Designing a nanobody against a DUF86 domain-containing protein

Target, a DUF86 domain-containing protein: MKPDVVFLKHILDEIDFLLMATSGKTATDILEDGILQRACARSIEIIGEATKNVSFPLRKLNPQIQWKQFAAMRDKLIHQYFGVNWLIVWDVIENHLPGLRIEIGTLVTTLETTVSHHPIIKENSTP

Starting nanobody, numbered sequentially rather than by an antibody scheme: QVQLQESGGGLVQAGGSLRLSCAASGNTSIIGSIGWYRQAPGKEREFVAAIYLTGRTDYADSVKGRFTISRDNAKNTVYLQMNSLKPEDTAVYYCASGNLEYWGQGTQVTVSS

Folding the sequences together gives this model.
Amino acid sequence: MKPDVVFLKHILDEIDFLLMATSGKTATDILEDGILQRACARSIEIIGEATKNVSFPLRKLNPQIQWKQFAAMRDKLIHQYFGVNWLIVWDVIENHLPGLRIEIGTLVTTLETTVSHHPIIKENSTP
Amino acid sequence: QVQLQESGGGLVQAGGSLRLSCAASGNTSIIGSIGWYRQAPGKEREFVAAIYLTGRTDYADSVKGRFTISRDNAKNTVYLQMNSLKPEDTAVYYCASGNLEYWGQGTQVTVSS
Repeated sequence: MKPDVVFLKHILDEIDFLLMATSGKTATDILEDGILQRACARSIEIIGEATKNVSFPLRKLNPQIQWKQFAAMRDKLIHQYFGVNWLIVWDVIENHLPGLRIEIGTLVTTLETTVSHHPIIKENSTP
Repeated sequence: QVQLQESGGGLVQAGGSLRLSCAASGNTSIIGSIGWYRQAPGKEREFVAAIYLTGRTDYADSVKGRFTISRDNAKNTVYLQMNSLKPEDTAVYYCASGNLEYWGQGTQVTVSS
């Protein structure tokens, strides 16, 4: 069983890749660049899968993060019958991933600085 | 708030080597991955290399096999080892946070033929 921080770091890596790969580009660039399209779709899939693997207790403790939205992102953006809506993909990268990156980055730091993965249990209440 | 500081630039003959450093300070929770970029006079800034939190690395095709990016977490410093330098590597080199929000001031690398 992998700790939550492993999945959170994968999410951060993919967000950073997407932000770097699209830096200096426009929405038209993603529409016209099949290599960029495939890279973006792959990173979105990885973000969605990693989000699904973050434990329910951690997700419940962090309701400010739109866990369901990002876990379902692949399914909503990549349709078997209609293909990929690249303009919506672009909007997610430009306007939504920067906020998610901040929230996930803060959470990684919290987890790595000895914050408990469960509620603090009062000493007198434990047999 | 994050501060990034490049160092290690200079003048070197073609075929030579330099090691650039990018030292990070401040709120490390928002630094994430670190990338190196370069800008030659009259050209757009271009990607050179990146190192991610998981240890994965990416390189521009033009530098693969010659440049190596690495990280020393104890020093909060990322290095770019540049070997077999060519005149076309001449540029100002910048390091940037993974979200591209924070940039260093740049360090000049000049490769003479």

All structures and binding effects here are a computational model's presumably sensible estimates, not measurements.

Trial 1. N99->D puts a negative charge on a CDR3 residue of the binder that rests against target R101. Computed binding goes down, so the starting design remains the baseline. The variant cannot be placed reliably on the target. An acid beside an arginine might suggest a salt bridge, but there is no evidence of one here, and the contacts leave the loss unexplained.

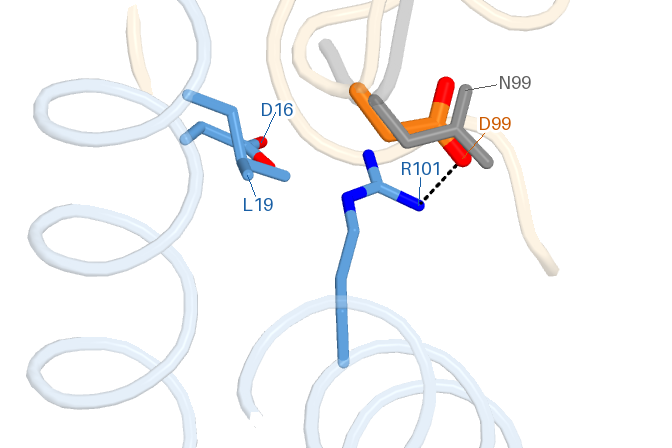
N99->D near target D16, L19 and R101, with the old side chain in gray, the new one in orange and target residues in blue. The close-ups each come from a single predicted structure, whose polar contacts are dashed; a bond that most other predictions lack is treated as absent in the text.

Trial 2. A50->I enlarges a CDR2 alanine that sits against target M20. The result is a large predicted loss, with no dependable binding pose. Alanine's methyl group already reaches the methionine, so a branched isoleucine probably needs more room than there is.

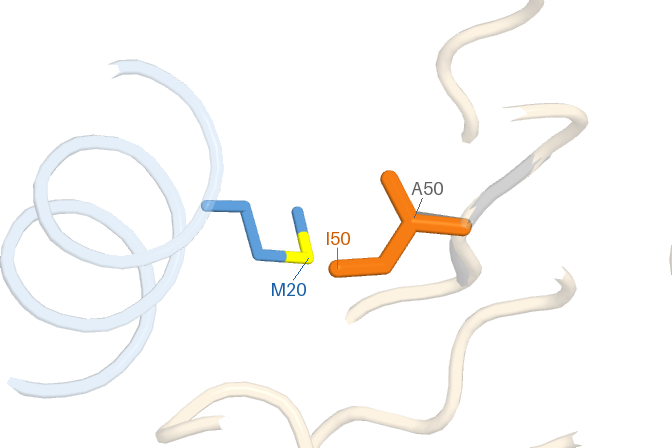
A50->I beside target M20, with the variant overlaid on the baseline pose.

Trial 3. G98->A adds a methyl group in CDR3, where glycine only grazes target D16, L19, M20 and R101. This gives a predicted gain and becomes the baseline. The alanine settles against target D16 and M20, while target R101 loses its contact with binder N99 and its hydrogen bond to the backbone of binder I31. Filling a small gap, and perhaps stiffening the loop, seems to outweigh those costs.

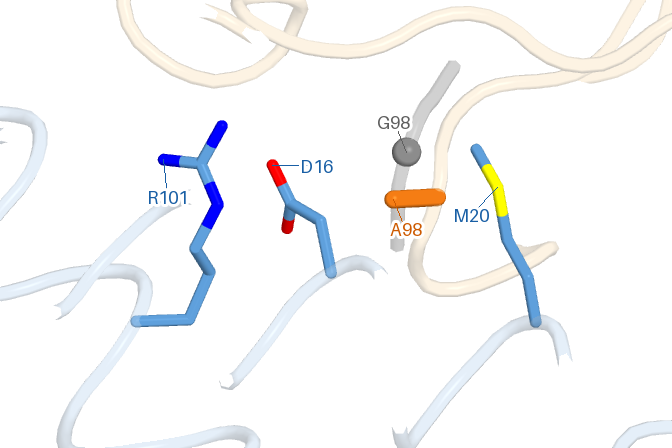
G98->A with target D16, M20 and R101.

Trial 4. L100->Q changes a CDR3 leucine that, in the current baseline, lies against target S23. Computed binding goes up, and the mutation is kept alongside G98->A. Glutamine preserves the contact and adds a hydrogen bond to the serine. An amide plausibly suits this polar loop residue better than a hydrocarbon side chain does.

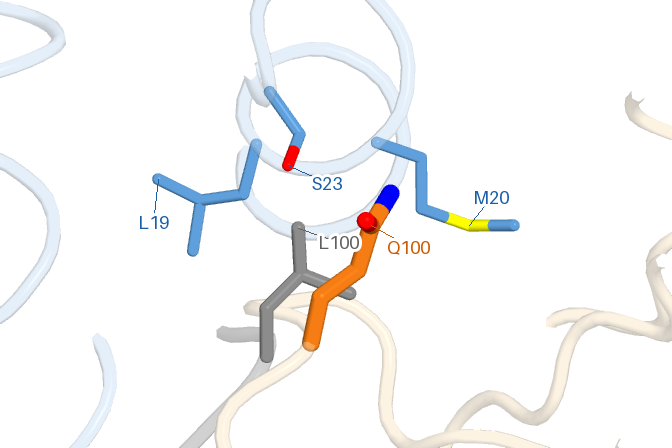
L100->Q with target L19, M20 and S23.

Trial 5. I30->G removes a CDR1 side chain at a position in marginal contact with target R101. Predicted binding is essentially unchanged, and the baseline keeps isoleucine. The glycine backbone forms a hydrogen bond to that arginine. Either the isoleucine contributes little, or the new bond offsets its removal.

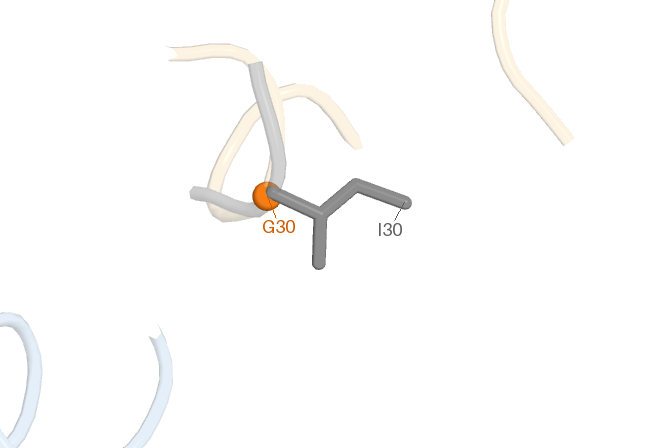
I30->G, with no target residue close enough to be drawn.

Trial 6. A98->M lengthens the CDR3 side chain that meets target D16 and M20. Computed binding falls sharply, and alanine stays. No trustworthy pose emerges for the variant. Since alanine outperforms both glycine and methionine, the space probably fits a methyl group but not a long chain.

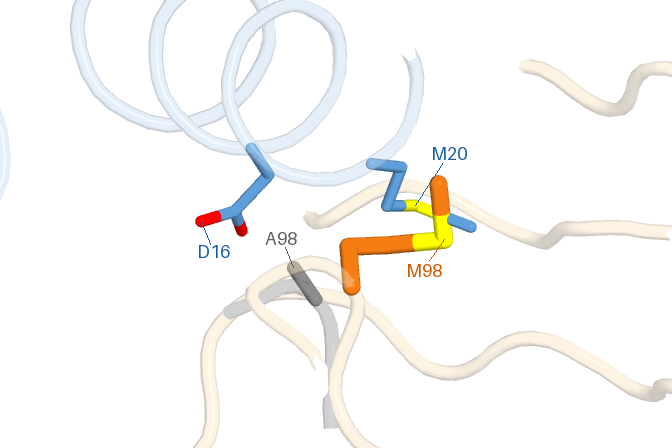
A98->M overlaid on the baseline pose, next to target D16 and M20.

Trial 7. T54->N replaces a CDR2 threonine that touches target K9 and D13, hydrogen bonding to the aspartate through both backbone and side chain. A large predicted loss follows, and the binder's placement becomes uncertain. Asparagine can also donate hydrogen bonds, but its different reach and shape may not reproduce the fit of the threonine hydroxyl.

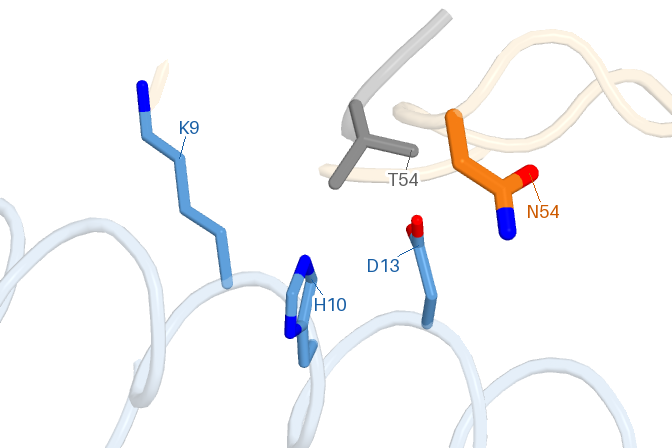
T54->N with target K9, H10 and D13.

Trial 8. R56->Y puts an aromatic ring in place of the CDR2 arginine that forms salt bridges with target D13 and E14. Computed binding drops steeply. There is no reliable pose to inspect, but a neutral tyrosine cannot make those salt bridges, so losing the positive charge opposite this acidic patch is the likely cause.

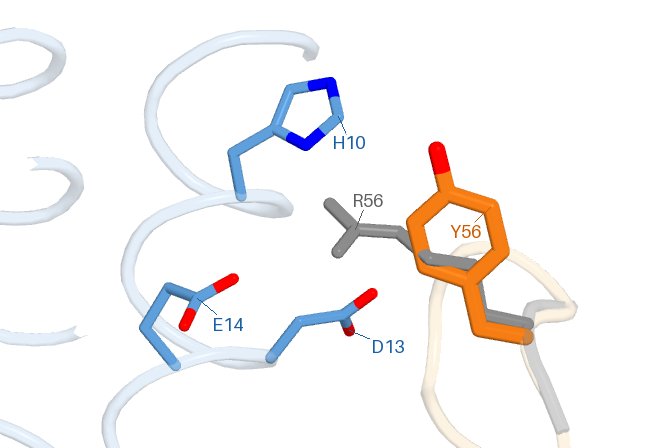
R56->Y with target H10, D13 and E14.

Trial 9. G35->A adds a methyl group to a CDR1 glycine that just brushes target M20. The predicted loss is large, and the complex has no well-defined arrangement. Light contact evidently need not mean spare room. The substitution that helps at binder position 98 may here crowd the methionine or disturb the nanobody's own packing.

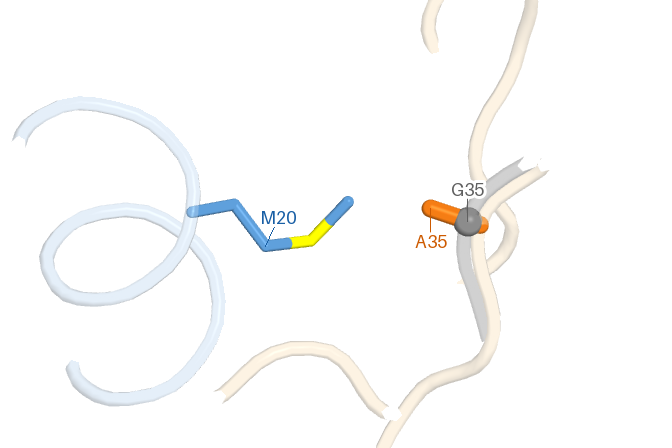
G35->A beside target M20, superimposed on the baseline pose.

Trial 10. T54->Y puts a large ring at the binder threonine that contacts target K9 and hydrogen bonds to target D13. Computed binding goes down by a wide margin. Tyrosine lies against target K9 and H10 and keeps the backbone hydrogen bond to D13, but the side-chain bond and packing with that aspartate disappear. This suggests that threonine's close fit to the acid is worth more than contact with the nearby histidine.

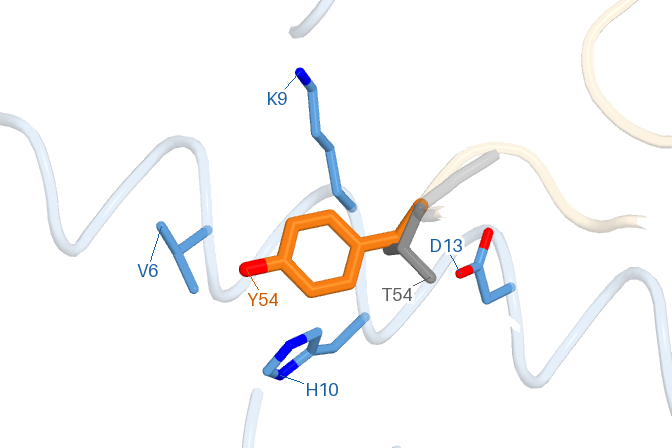
T54->Y with target V6, K9, H10 and D13.

Trial 11. T54->R exchanges the same threonine, with its contacts to target K9 and D13, for a long, positively charged residue. It brings a large predicted loss and no credible pose. Although the charge complements the aspartate, arginine is probably too long to take over the hydroxyl's role, and target K9 may repel it.

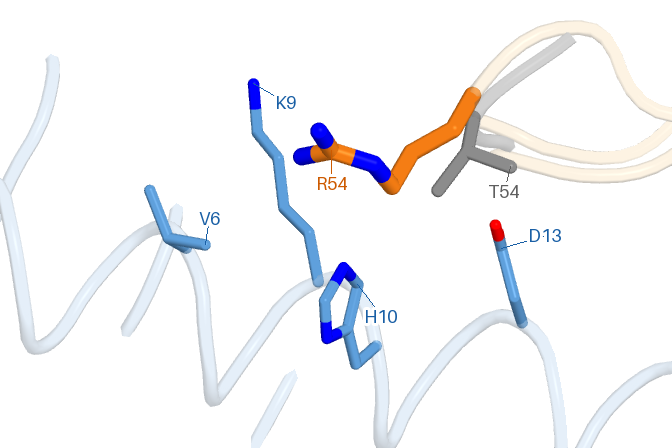
T54->R with target V6, K9, H10 and D13.

Trial 12. G35->N introduces a polar amide at the binder glycine that lightly touches target M20. Computed binding is much lower, so glycine stays. The variant's position on the target is unresolved. With both alanine and asparagine disfavored, size or backbone geometry looks a likelier problem than polarity.

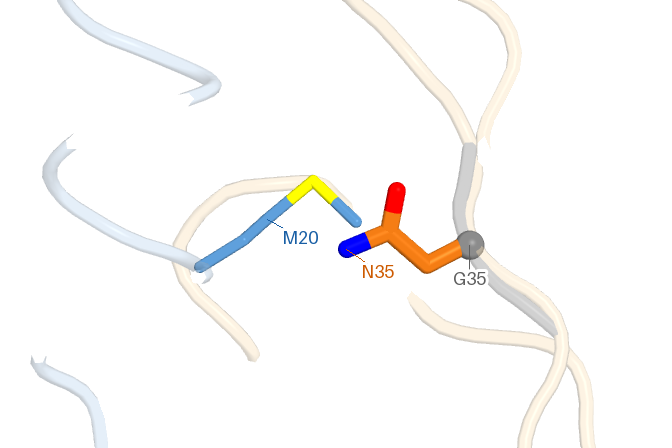
G35->N overlaid on the baseline pose, beside target M20.

Trial 13. G32->Y places an aromatic side chain on a CDR1 glycine that makes only glancing contact with target D16 and R101. The outcome is a predicted gain, and the mutation joins G98->A + L100->Q in the baseline. Tyrosine fits against target L12, R101 and G105, and binder N99 regains its contact with R101. The ring probably covers a shallow patch formed by the leucine, the arginine's hydrocarbon stem and the open space over the target glycine.

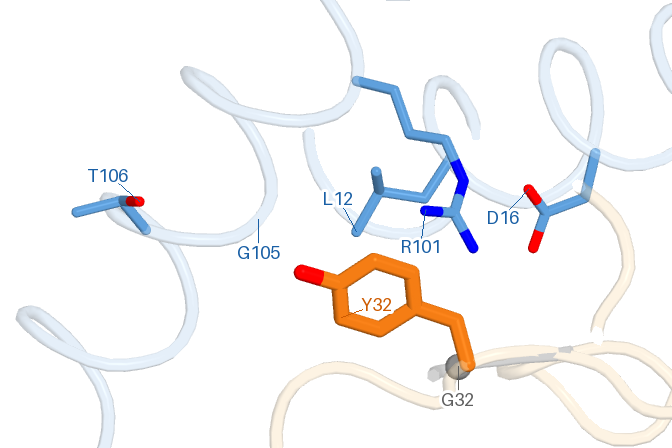
G32->Y with target L12, D16, R101, G105 and T106.

Trial 14. N99->E substitutes a longer, acidic residue for the binder asparagine lying against target R101. Computed binding declines heavily, and no pose can be trusted. Aspartate was also unfavorable in the starting design, which points to negative charge as the trouble. Repulsion from nearby target D16 is one possibility, though the contacts do not establish it.

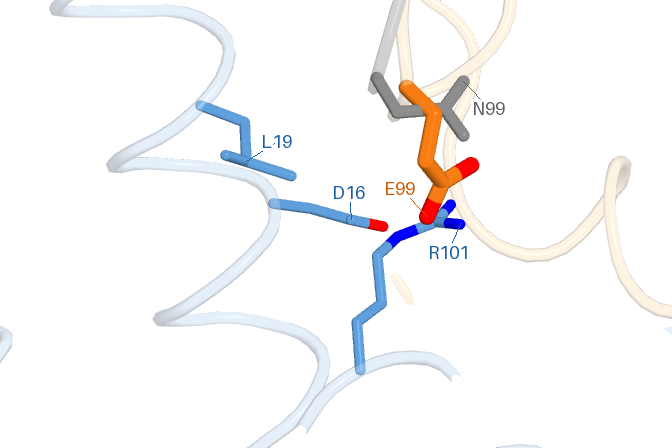
N99->E superimposed on the baseline pose, with target D16, L19 and R101.

Trial 15. S29->R installs a long, charged side chain at a CDR1 serine that scarcely reaches target T109. This produces a large predicted loss. The binder shifts, the arginine finds no consistent partner, and binder N99 loses target R101. Binder F47, a framework residue, also loses its contact with target M20. The damage may come from that repositioning, although why the arginine causes it is unclear.

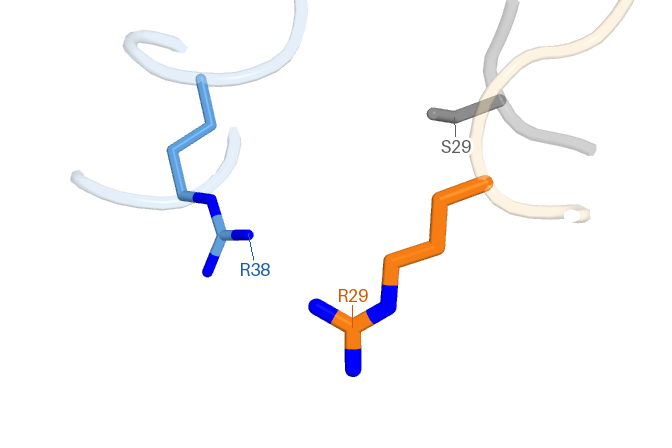
S29->R near target R38, with the baseline binder overlaid on the variant's pose.

Trial 16. N99->Q extends the binder amide that contacts target R101 while keeping it neutral. Computed binding holds about level, and the baseline retains asparagine. Glutamine rests against target L19 instead, and binder F47 loses contact with target M20. Because glutamine is close to glutamate in size, this supports charge, rather than length, as the problem in trial 14.

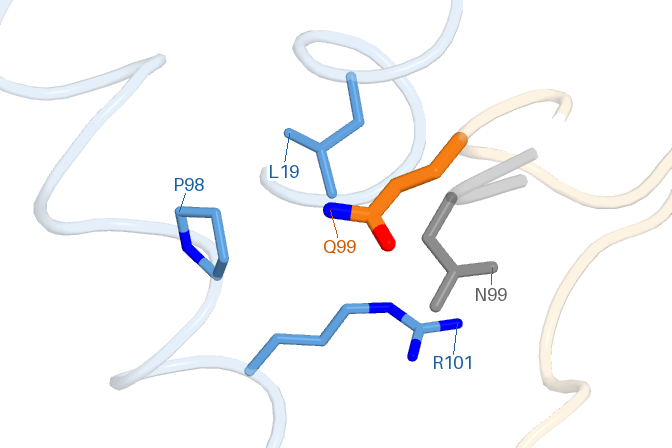
N99->Q with target L19, P98 and R101.

Trial 17. Y52->F removes the hydroxyl from a CDR2 ring that lies across target D13, D16, F17 and M20. There is no appreciable predicted change, so tyrosine stays. Phenylalanine touches the same residues, suggesting that the ring does most of the work. Elsewhere, the backbone of binder I30 gains a hydrogen bond to target R101, while binder F47 and N99 lose their respective contacts with target M20 and R101.

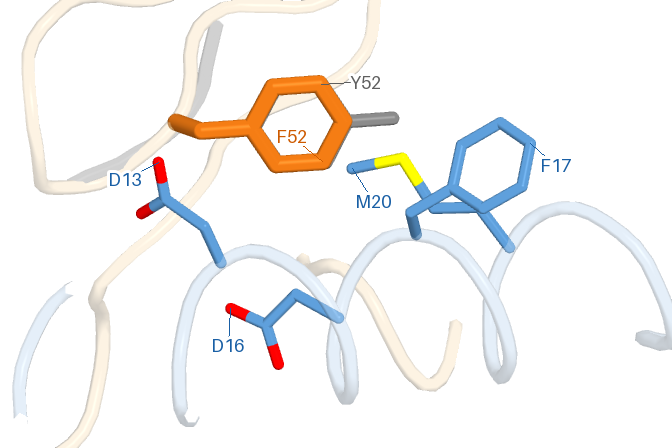
Y52->F with target D13, D16, F17 and M20.

Trial 18. G35->I puts a branched hydrophobic residue at the binder glycine that skims target M20. Computed binding goes far down, leaving no convincing pose. Isoleucine is normally a good partner for methionine, but small, polar and bulky nonpolar replacements have now all fared badly. The simplest reading is that there is no room for a side chain.

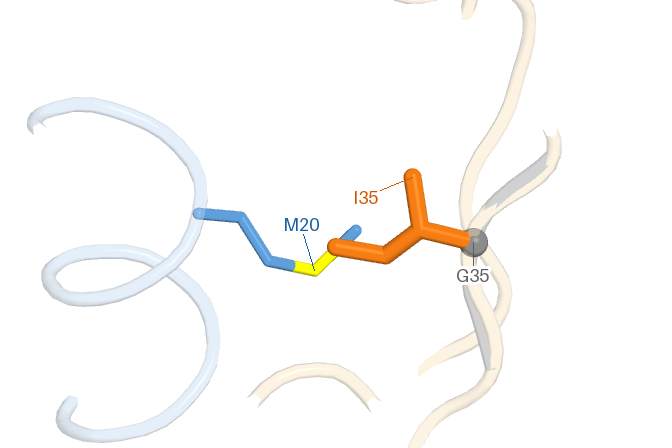
G35->I next to target M20, laid over the baseline pose.

Trial 19. Y32->R replaces the binder ring that covers target L12, R101 and G105. The result is a predicted loss, and tyrosine is retained. Arginine hydrogen bonds to target T109 and the backbone of target G105, but the ring's packing is gone, as is the contact between binder F47 and target M20. Hydrogen bonds that must compete with water probably cannot repay the lost packing.

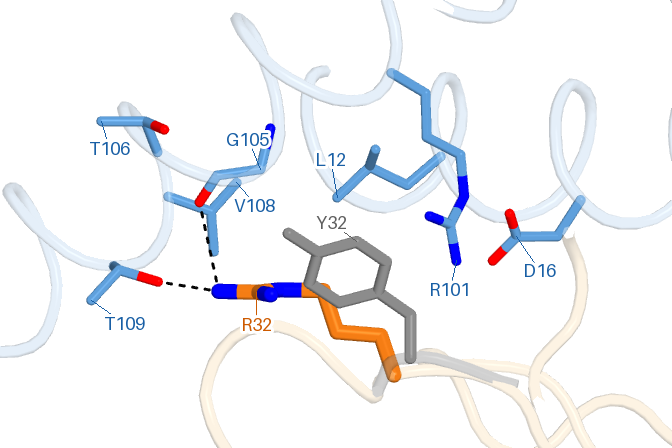
Y32->R with target L12, D16, R101, G105 and T109 among the surrounding residues.

The best design is the baseline from trial 13, carrying G32->Y + G98->A + L100->Q. It has a confidently modelled interface and a large predicted gain over the start.

Final sequence: QVQLQESGGGLVQAGGSLRLSCAASGNTSIIYSIGWYRQAPGKEREFVAAIYLTGRTDYADSVKGRFTISRDNAKNTVYLQMNSLKPEDTAVYYCASANQEYWGQGTQVTVSS

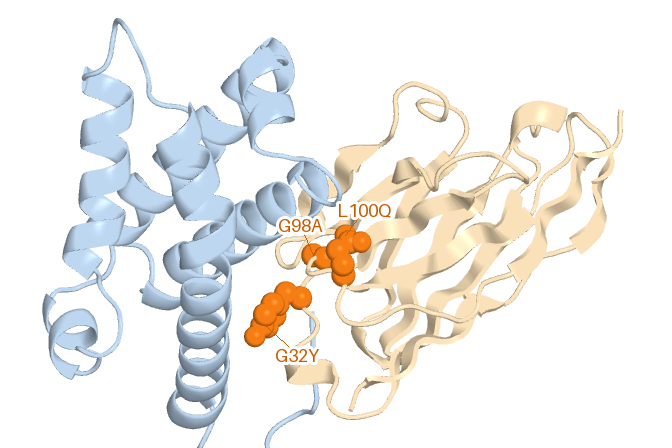
The final complex, with the target in pale blue, the binder in pale orange and the mutated side chains as orange spheres.

The predictions favor a binder that matches both the acidic and the nonpolar parts of the target's helical surface from K9 to M20. Binder S33 hydrogen bonds to target D16, the binder's L53 backbone and T54 engage target D13, and binder R56 pairs with target E14. Keep the compact threonine at 54 and the positive charge at 56. Binder position 52 is served about equally well by a tyrosine or phenylalanine ring.

Around target M20, which binder F47 also touches, the predictions favor small residues: glycine at 35 and alanine at 50 and 98. Bulk pays off at binder position 32, where tyrosine covers target L12, R101 and G105. Glutamine is preferred to leucine at binder position 100, although its hydrogen bond to target S23 is not among the final model's main contacts. Position 99 accepts either neutral amide.

For computed binding, the binder changes to avoid are larger side chains at 35, 50, 54 and 98, acids at 99, loss of the charge at 56, and arginine at 29 or 32.